Q: The target is ribonuclease VapC from Alphaproteobacteria.

Target sequence: MVIDGSAIVAFLRGDAHAERIEALLDDSPACHISAVTMVECRALLLARFGEEMLREFEKLVERAGIIIRPFDRVQSALAFNAYRRFGRGCGHPAQLSLTDCAAYALARSLDVPLLYTGQDFALTDVEPALV

Starting minibinder sequence: SDDEEDEEESERVLRRLERRARRGRALEDDEIREGIEVKERVERRGYLSPRLRELFLRIYRLAKRSGRYWILYELAKDVLEAFAGQ

Computed backbone of the complex, before any changes:
Amino acid sequence: MVIDGSAIVAFLRGDAHAERIEALLDDSPACHISAVTMVECRALLLARFGEEMLREFEKLVERAGIIIRPFDRVQSALAFNAYRRFGRGCGHPAQLSLTDCAAYALARSLDVPLLYTGQDFALTDVEPALV
Amino acid sequence: SDDEEDEEESERVLRRLERRARRGRALEDDEIREGIEVKERVERRGYLSPRLRELFLRIYRLAKRSGRYWILYELAKDVLEAFAGQ
């Protein structure tokens, strides 16, 4: 499965889905995260919570065995196509950001579910990891 | 004193976090920041008081049992392990 930043934030905050997210991280044979999602999470967690939270996030990535995937030319095309279909300012209720589209693109390129929370991705055609 | 005031503030923060977690609600950003500040304060002092140790133990057990509050679990675990020899 591919991990979106919304699932990381929900997990760290103890959202209602946190137990299920932990179980998926523990039980999934392969967890992937886009390099674009990694920089987004690092910047967000540092800005909102400081160095300690960033350190805890790095420990989570290492201990869960999350594979950081490079953002390549195929994903660039997939992400742009997703932005045209579901992006902010495109008239679609999903209102995906460019970084959301990077997570979407990785999930589609690997043909695996996306682990996310909230409403935005639910309005797209991506397969959810939380059911 | 400044140390006594810091200790009382740390106790208030940890009790608040415990209540929030027991209620089964997501932590707010400022609650997470406050919890991190307590850990950093204890680490800077190099001392974990018996009262703060008890509060961290309660938070650790609650977070572990619920499987829900990763940041609380890790903060408490880090402090309890760092000061295990006290």

A: All structures and binding outcomes here are computed predictions, and none has been measured.

Q: The first candidate puts I32V in the binder's second helix. How does it fare?

A: It ranks worse than the starting design, which remains the running best. Binder I32 rests against target R13 and F49, whereas the valine version cannot be placed reliably on the target. Valine is a carbon shorter, so it may not reach far enough to fill that space.

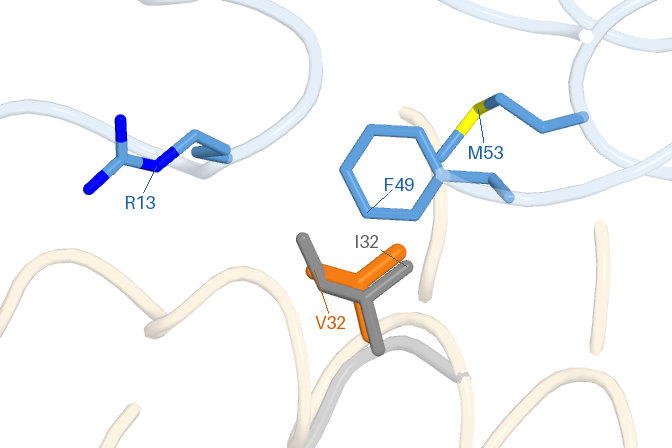
I32V is shown near target R13, F49 and M53, with the old side chain gray, the new one orange and target residues blue. In every panel, a dashed line is a polar contact in that particular model; the discussion ignores those that don't recur across predictions.

Q: What about R33W, next door?

A: This substitution is predicted to destabilize the complex and is dropped. Binder R33 hydrogen-bonds to the backbone of target R48 and leans on target F49. With tryptophan, the binding arrangement is uncertain. A rigid ring probably cannot reproduce the flexible arginine's reach to that backbone.

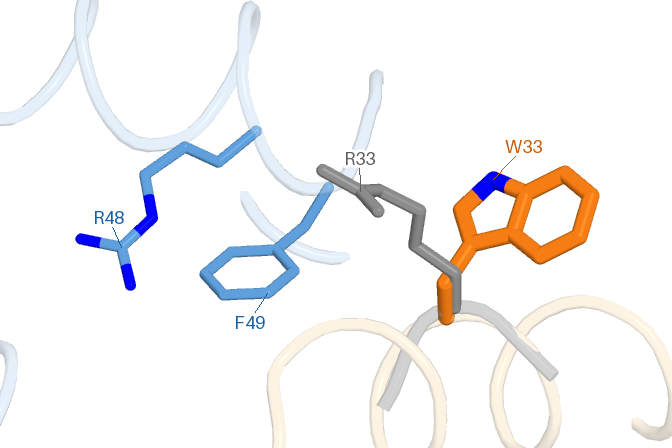
R33W is shown with target R48 and F49.

Q: And E74R, in the fourth helix?

A: The predicted effect is positive, making this the running best. Binder E74 forms salt bridges with target K59 and R63 but presses against the negative target E56. Arginine turns that repulsion into a salt bridge, which seems to outweigh losing the old pairings and sitting near the positive target K59. Elsewhere, binder L27 and W70 gain packing against target R13 and E56, respectively, while binder R68 and L75 lose theirs against target G14 and E52.

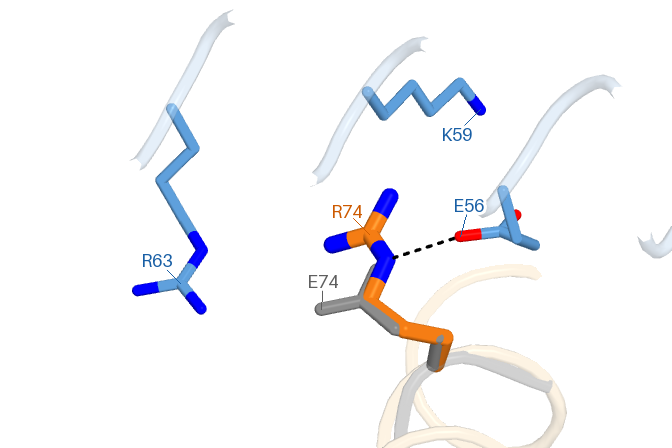
E74R appears beside target E56, K59 and R63.

Q: With R74 in place, what do D29M and W70V do together?

A: The candidate ranks far worse, so neither is kept. Binder D29, in the second helix, pairs with target R13 and R48 and touches F49. Binder W70, in the fourth, covers target F11, L12, E56 and L60. No dependable complex emerges after the change. Losing either the charge or the broad ring could be responsible, and this candidate cannot separate them.

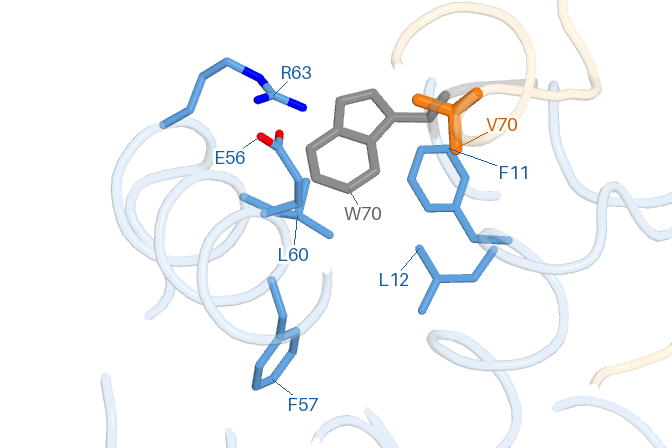
W70V is shown among target F11, L12, E56, F57, L60 and R63.

Q: How about R74Y with D78E, both in the fourth helix?

A: The pair is predicted to bind worse and is set aside. Tyrosine lies against target R63, giving up the salt bridge to target E56. Binder E78 gains a bridge to target K59 but, like the aspartate, stays near the acidic target E52 and E56. Packing shifts elsewhere too, with binder I71 leaving target E56. The lost bridge is a plausible cause, though neither substitution is isolated.

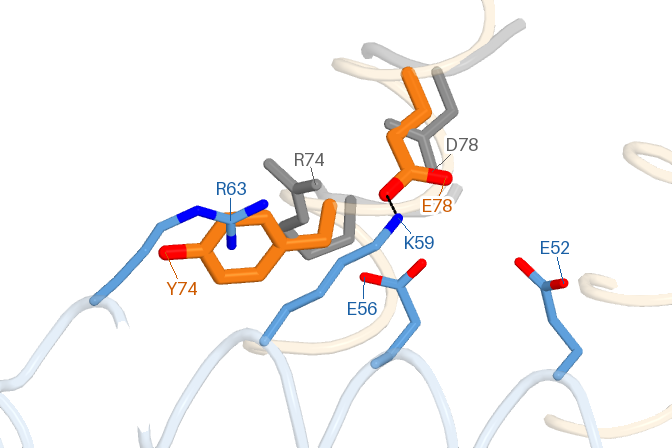
R74Y and D78E are drawn with target E52, E56, K59 and R63.

Q: What happens with Y69R, in the loop before that helix?

A: The predicted effect is strongly negative, and tyrosine stays. Binder Y69 lies over target G14, while the arginine variant finds no convincing placement. Glycine leaves the backbone exposed, which may suit a flat ring better than a flexible, charged chain.

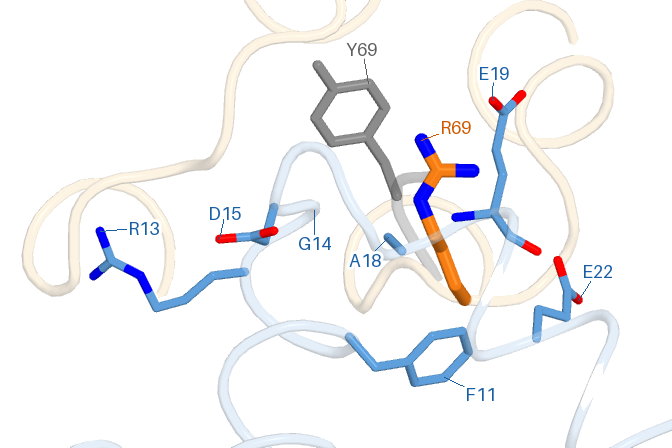
Y69R is overlaid on the earlier design's pose, near target residues including R13, G14 and D15.

Q: And I71R, in the fourth helix?

A: It ranks far worse and is discarded. Binder I71 nestles against target M53 and E56, but with arginine the model cannot settle on a complex. Although an acid is nearby, this spot probably needs a compact hydrophobic group against the methionine.

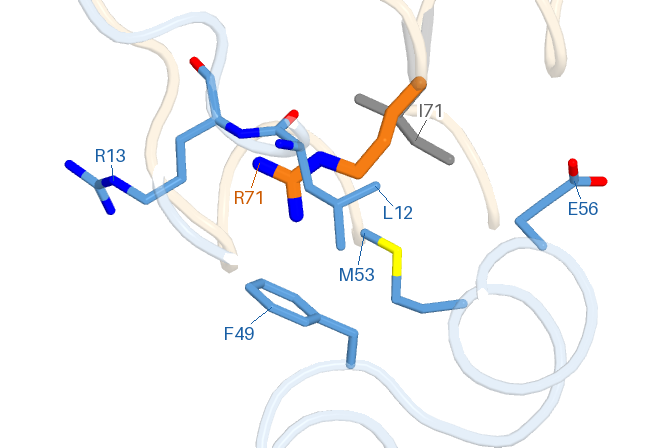
I71R is laid onto the earlier pose beside target L12, R13, F49, M53 and E56.

Q: Back in the loop, what does R68Y do?

A: It is predicted to destabilize the complex greatly, so arginine remains. Binder R68 hydrogen-bonds to the backbone of target G14 and D15 and touches target A18 and E19. The variant has no trustworthy docking geometry. Tyrosine's hydroxyl presumably cannot replace the array of hydrogen-bond donors that arginine offers this target loop.

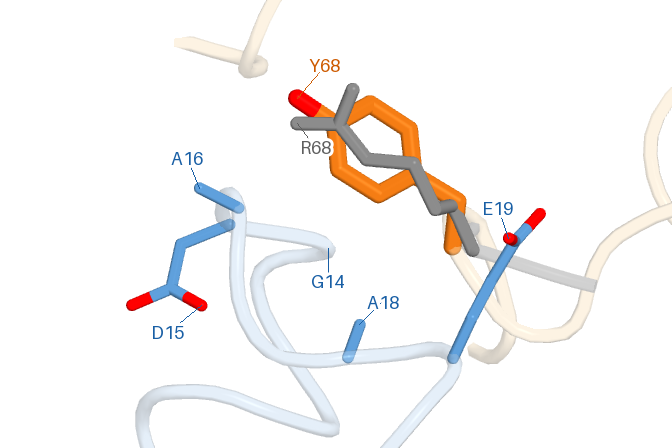
R68Y is shown with target G14, D15, A16, A18 and E19.

Q: How does G35V, in the second helix, compare?

A: It ranks better and joins E74R in the running best. Neither glycine nor valine here keeps contact with the target, although binder L75 regains its packing against target E52. The benefit may be indirect, since replacing a flexible glycine could steady the helix or fill space within the binder.

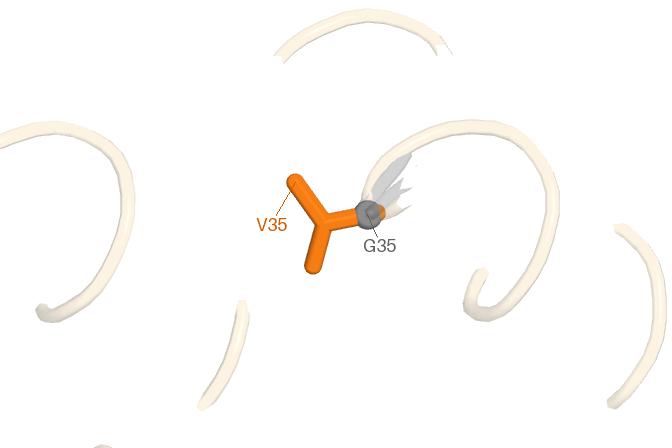
G35V is shown with no target residue close enough to draw.

Q: What about W70Y on that background?

A: This candidate is predicted to bind better and becomes the running best. Tyrosine preserves the tryptophan's hydrophobic contacts with target F11, L12 and L60 and adds a hydrogen bond to target R63. An aromatic ring with a polar tip may suit this greasy patch and its charged rim. The gain comes despite binder E28 losing its salt bridge to target R13, and binder R74 now lying near the positive target R63.

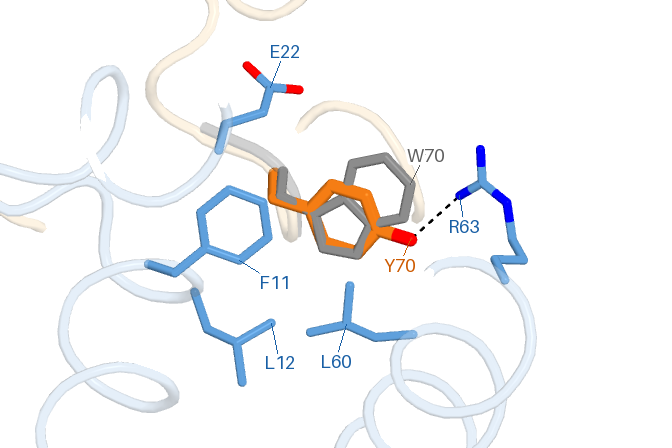
W70Y appears among target F11, L12, E22, L60 and R63.

Q: And V38L, in the second helix?

A: The ranking is essentially unchanged, so the running best keeps valine. Neither side chain engages the target consistently, which fits a neutral exchange of similar hydrophobic residues.

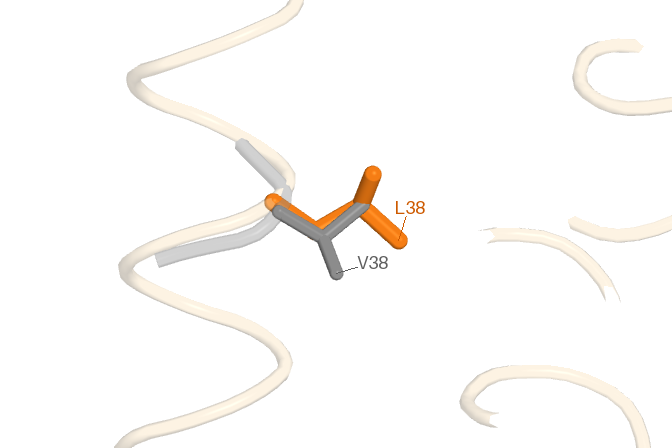
V38L is shown without target residues, as none lies near enough.

Q: What does I36K do in the same helix?

A: It is predicted to bind far worse and is not retained. Binder I36 sits against target E52, and lysine leaves the binder's position unresolved. A salt bridge might look possible, but the isoleucine's nonpolar bulk apparently matters more than an opposite charge.

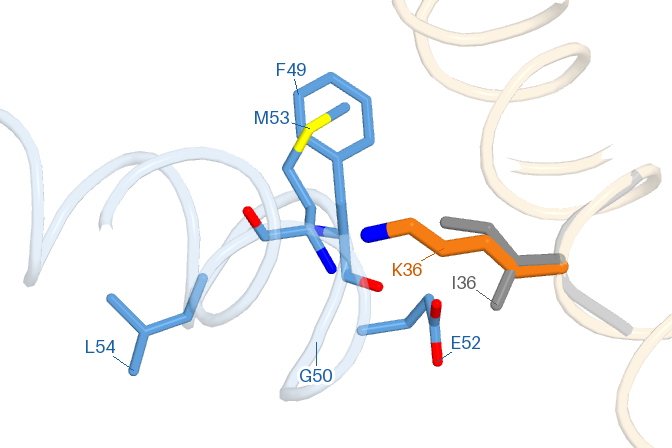
I36K is superimposed on the earlier pose near target F49, G50, E52, M53 and L54.

Q: Suppose V38L comes together with F83Y, in the fourth helix?

A: The combination is predicted to stabilize the complex, and both enter the running best. Neither position has a lasting target contact before or after. Elsewhere, binder A26 now touches target R13 and binder D78 pairs with target K59, while binder R33 leaves target F49. Since V38L alone is neutral, F83Y appears to matter, by itself or with the leucine, but the contacts do not reveal how.

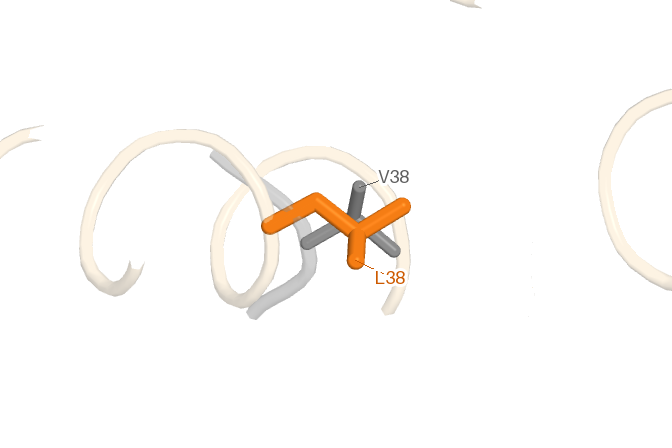
The V38L substitution of this pair is shown, with no target residue within drawing range.

Q: How does I71K fare?

A: It ranks far worse, and isoleucine stays. Binder I71 now fits against target L12, M53 and E56, whereas the lysine variant yields no reliable arrangement. As with arginine here, the likely problem is burying a charge against a largely hydrophobic surface.

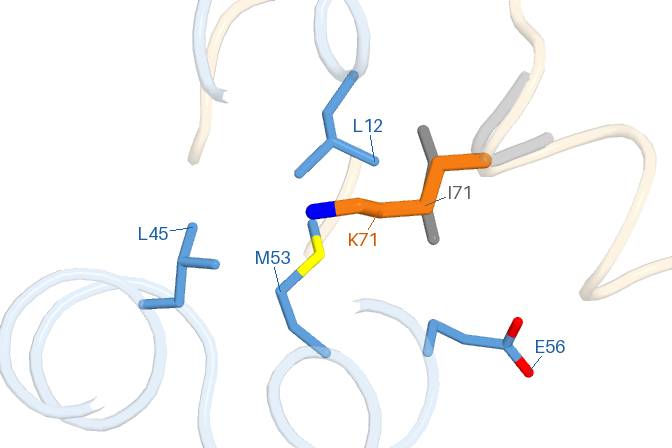
I71K is laid onto the earlier pose with target L12, L45, M53 and E56.

Q: What about R74P with K77S, in the fourth helix?

A: The predicted effect is large and negative, so both are dropped. Binder R74 supplies the salt bridge to target E56, while binder K77 has no persistent partner on the target. How the variant would dock is unclear. Proline removes the charge and tends to disrupt helices, making it the likelier cause, but serine's share is unknown.

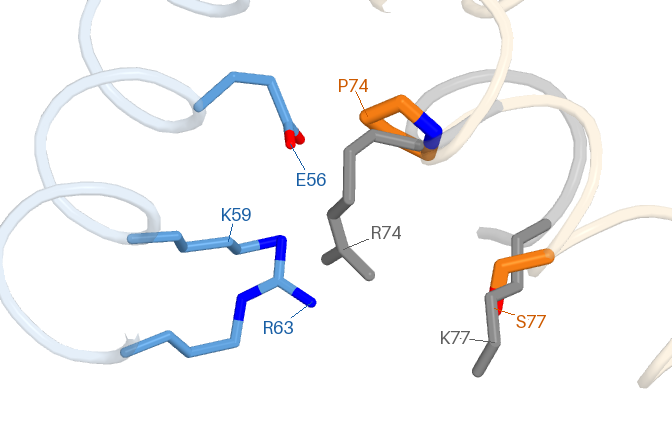
R74P and K77S are shown with target E56, K59 and R63.

Q: And E43V, in the second helix?

A: It is predicted to bind worse, leaving the running best unchanged. Binder E43 sits near the like-charged target E52, and valine makes no regular target contact. Removing that repulsion might seem helpful, but binder A26 loses touch with target R13, and the bridge from binder D78 to target K59 disappears. Valine's poorer fit to helices could contribute, though the local contacts do not explain the result.

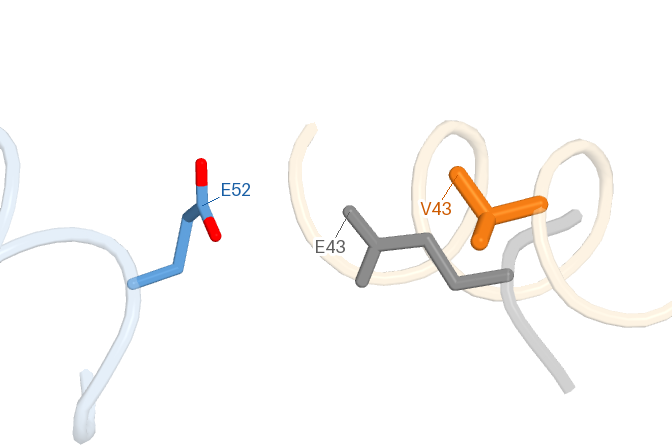
E43V is drawn beside target E52.

Q: What does E40Y do nearby?

A: It ranks about the same and is not adopted. Binder E40 only grazes target E52, and tyrosine establishes no sustained contact, suggesting that this position is peripheral.

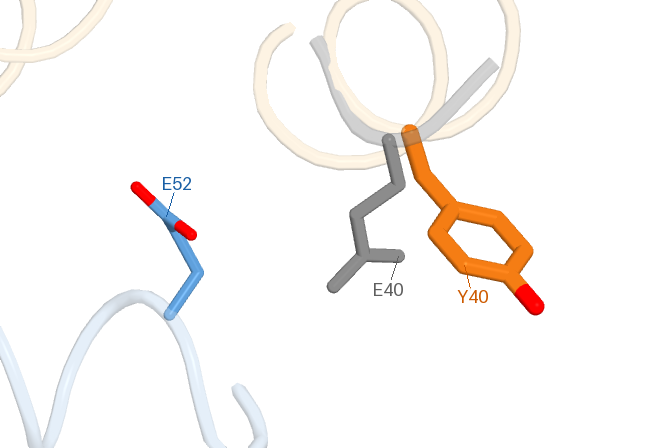
E40Y is shown with target E52.

Q: How about Y70A?

A: Alanine is predicted to destabilize the complex, so tyrosine stays. Binder Y70 spans target F11, L12 and L60, while alanine reaches only F11. Binder I71 gains a backbone hydrogen bond to target L12, and binder R74 settles against target R63, but these apparently cannot make up for the lost hydrophobic coverage.

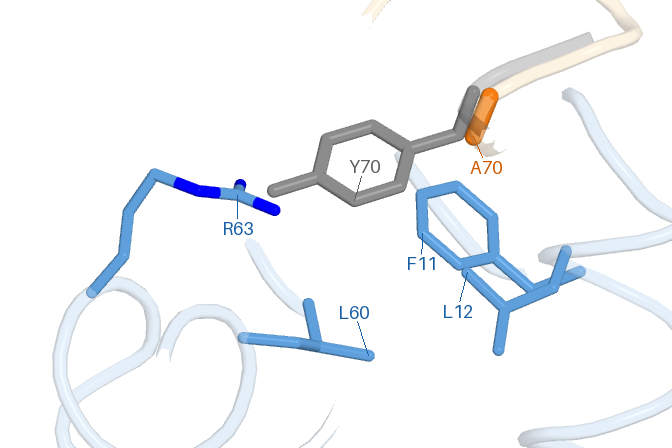
Y70A appears with target F11, L12, L60 and R63.

Q: Which design is best overall?

A: The one carrying G35V, V38L, W70Y, E74R and F83Y. It ranks far better than the start, and its interface is predicted with confidence.

Final sequence: SDDEEDEEESERVLRRLERRARRGRALEDDEIREVIELKERVERRGYLSPRLRELFLRIYRLAKRSGRYYILYRLAKDVLEAYAGQ

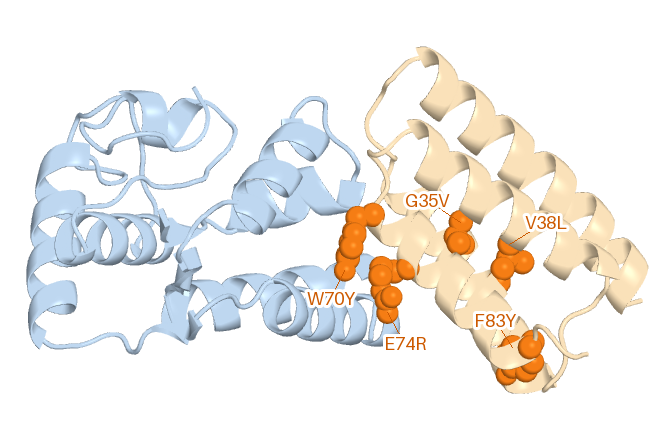
The whole final complex shows the target in pale blue and the binder in pale orange, with side chains that differ from the start as orange spheres.

Q: What does this target want from a binder?

A: The predictions favor a hydrophobic center. An aromatic ring at binder position 70 covers target F11, L12 and L60. Tyrosine does best among those tried, although its hydrogen bond to target R63 does not persist in the final model. Isoleucine is favored at binder 71 against target L12, M53 and E56, at binder 32 against target R13 and F49, and at binder 36 against target E52.

Around that center, the models favor arginines at binder 33 and 68 to hydrogen-bond to the target's backbone, tyrosine at binder 69 over target G14, and arginine at binder 74 to pair with target E56. The final model also retains salt bridges from binder D29 and K39 to target R48 and E52, respectively, and backbone bonding from binder L27 to target R13, though none is tested alone. Away from the interface, binder V35 and the combination of L38 and Y83 are favored.

The predictions argue against shrinking binder 32 or 70, swapping the backbone-binding arginines for aromatic rings, putting arginine at binder 69 or valine at binder 43, and probably placing proline in the fourth helix. They strongly disfavor a positive charge at binder 36 or 71, even with a target acid close by.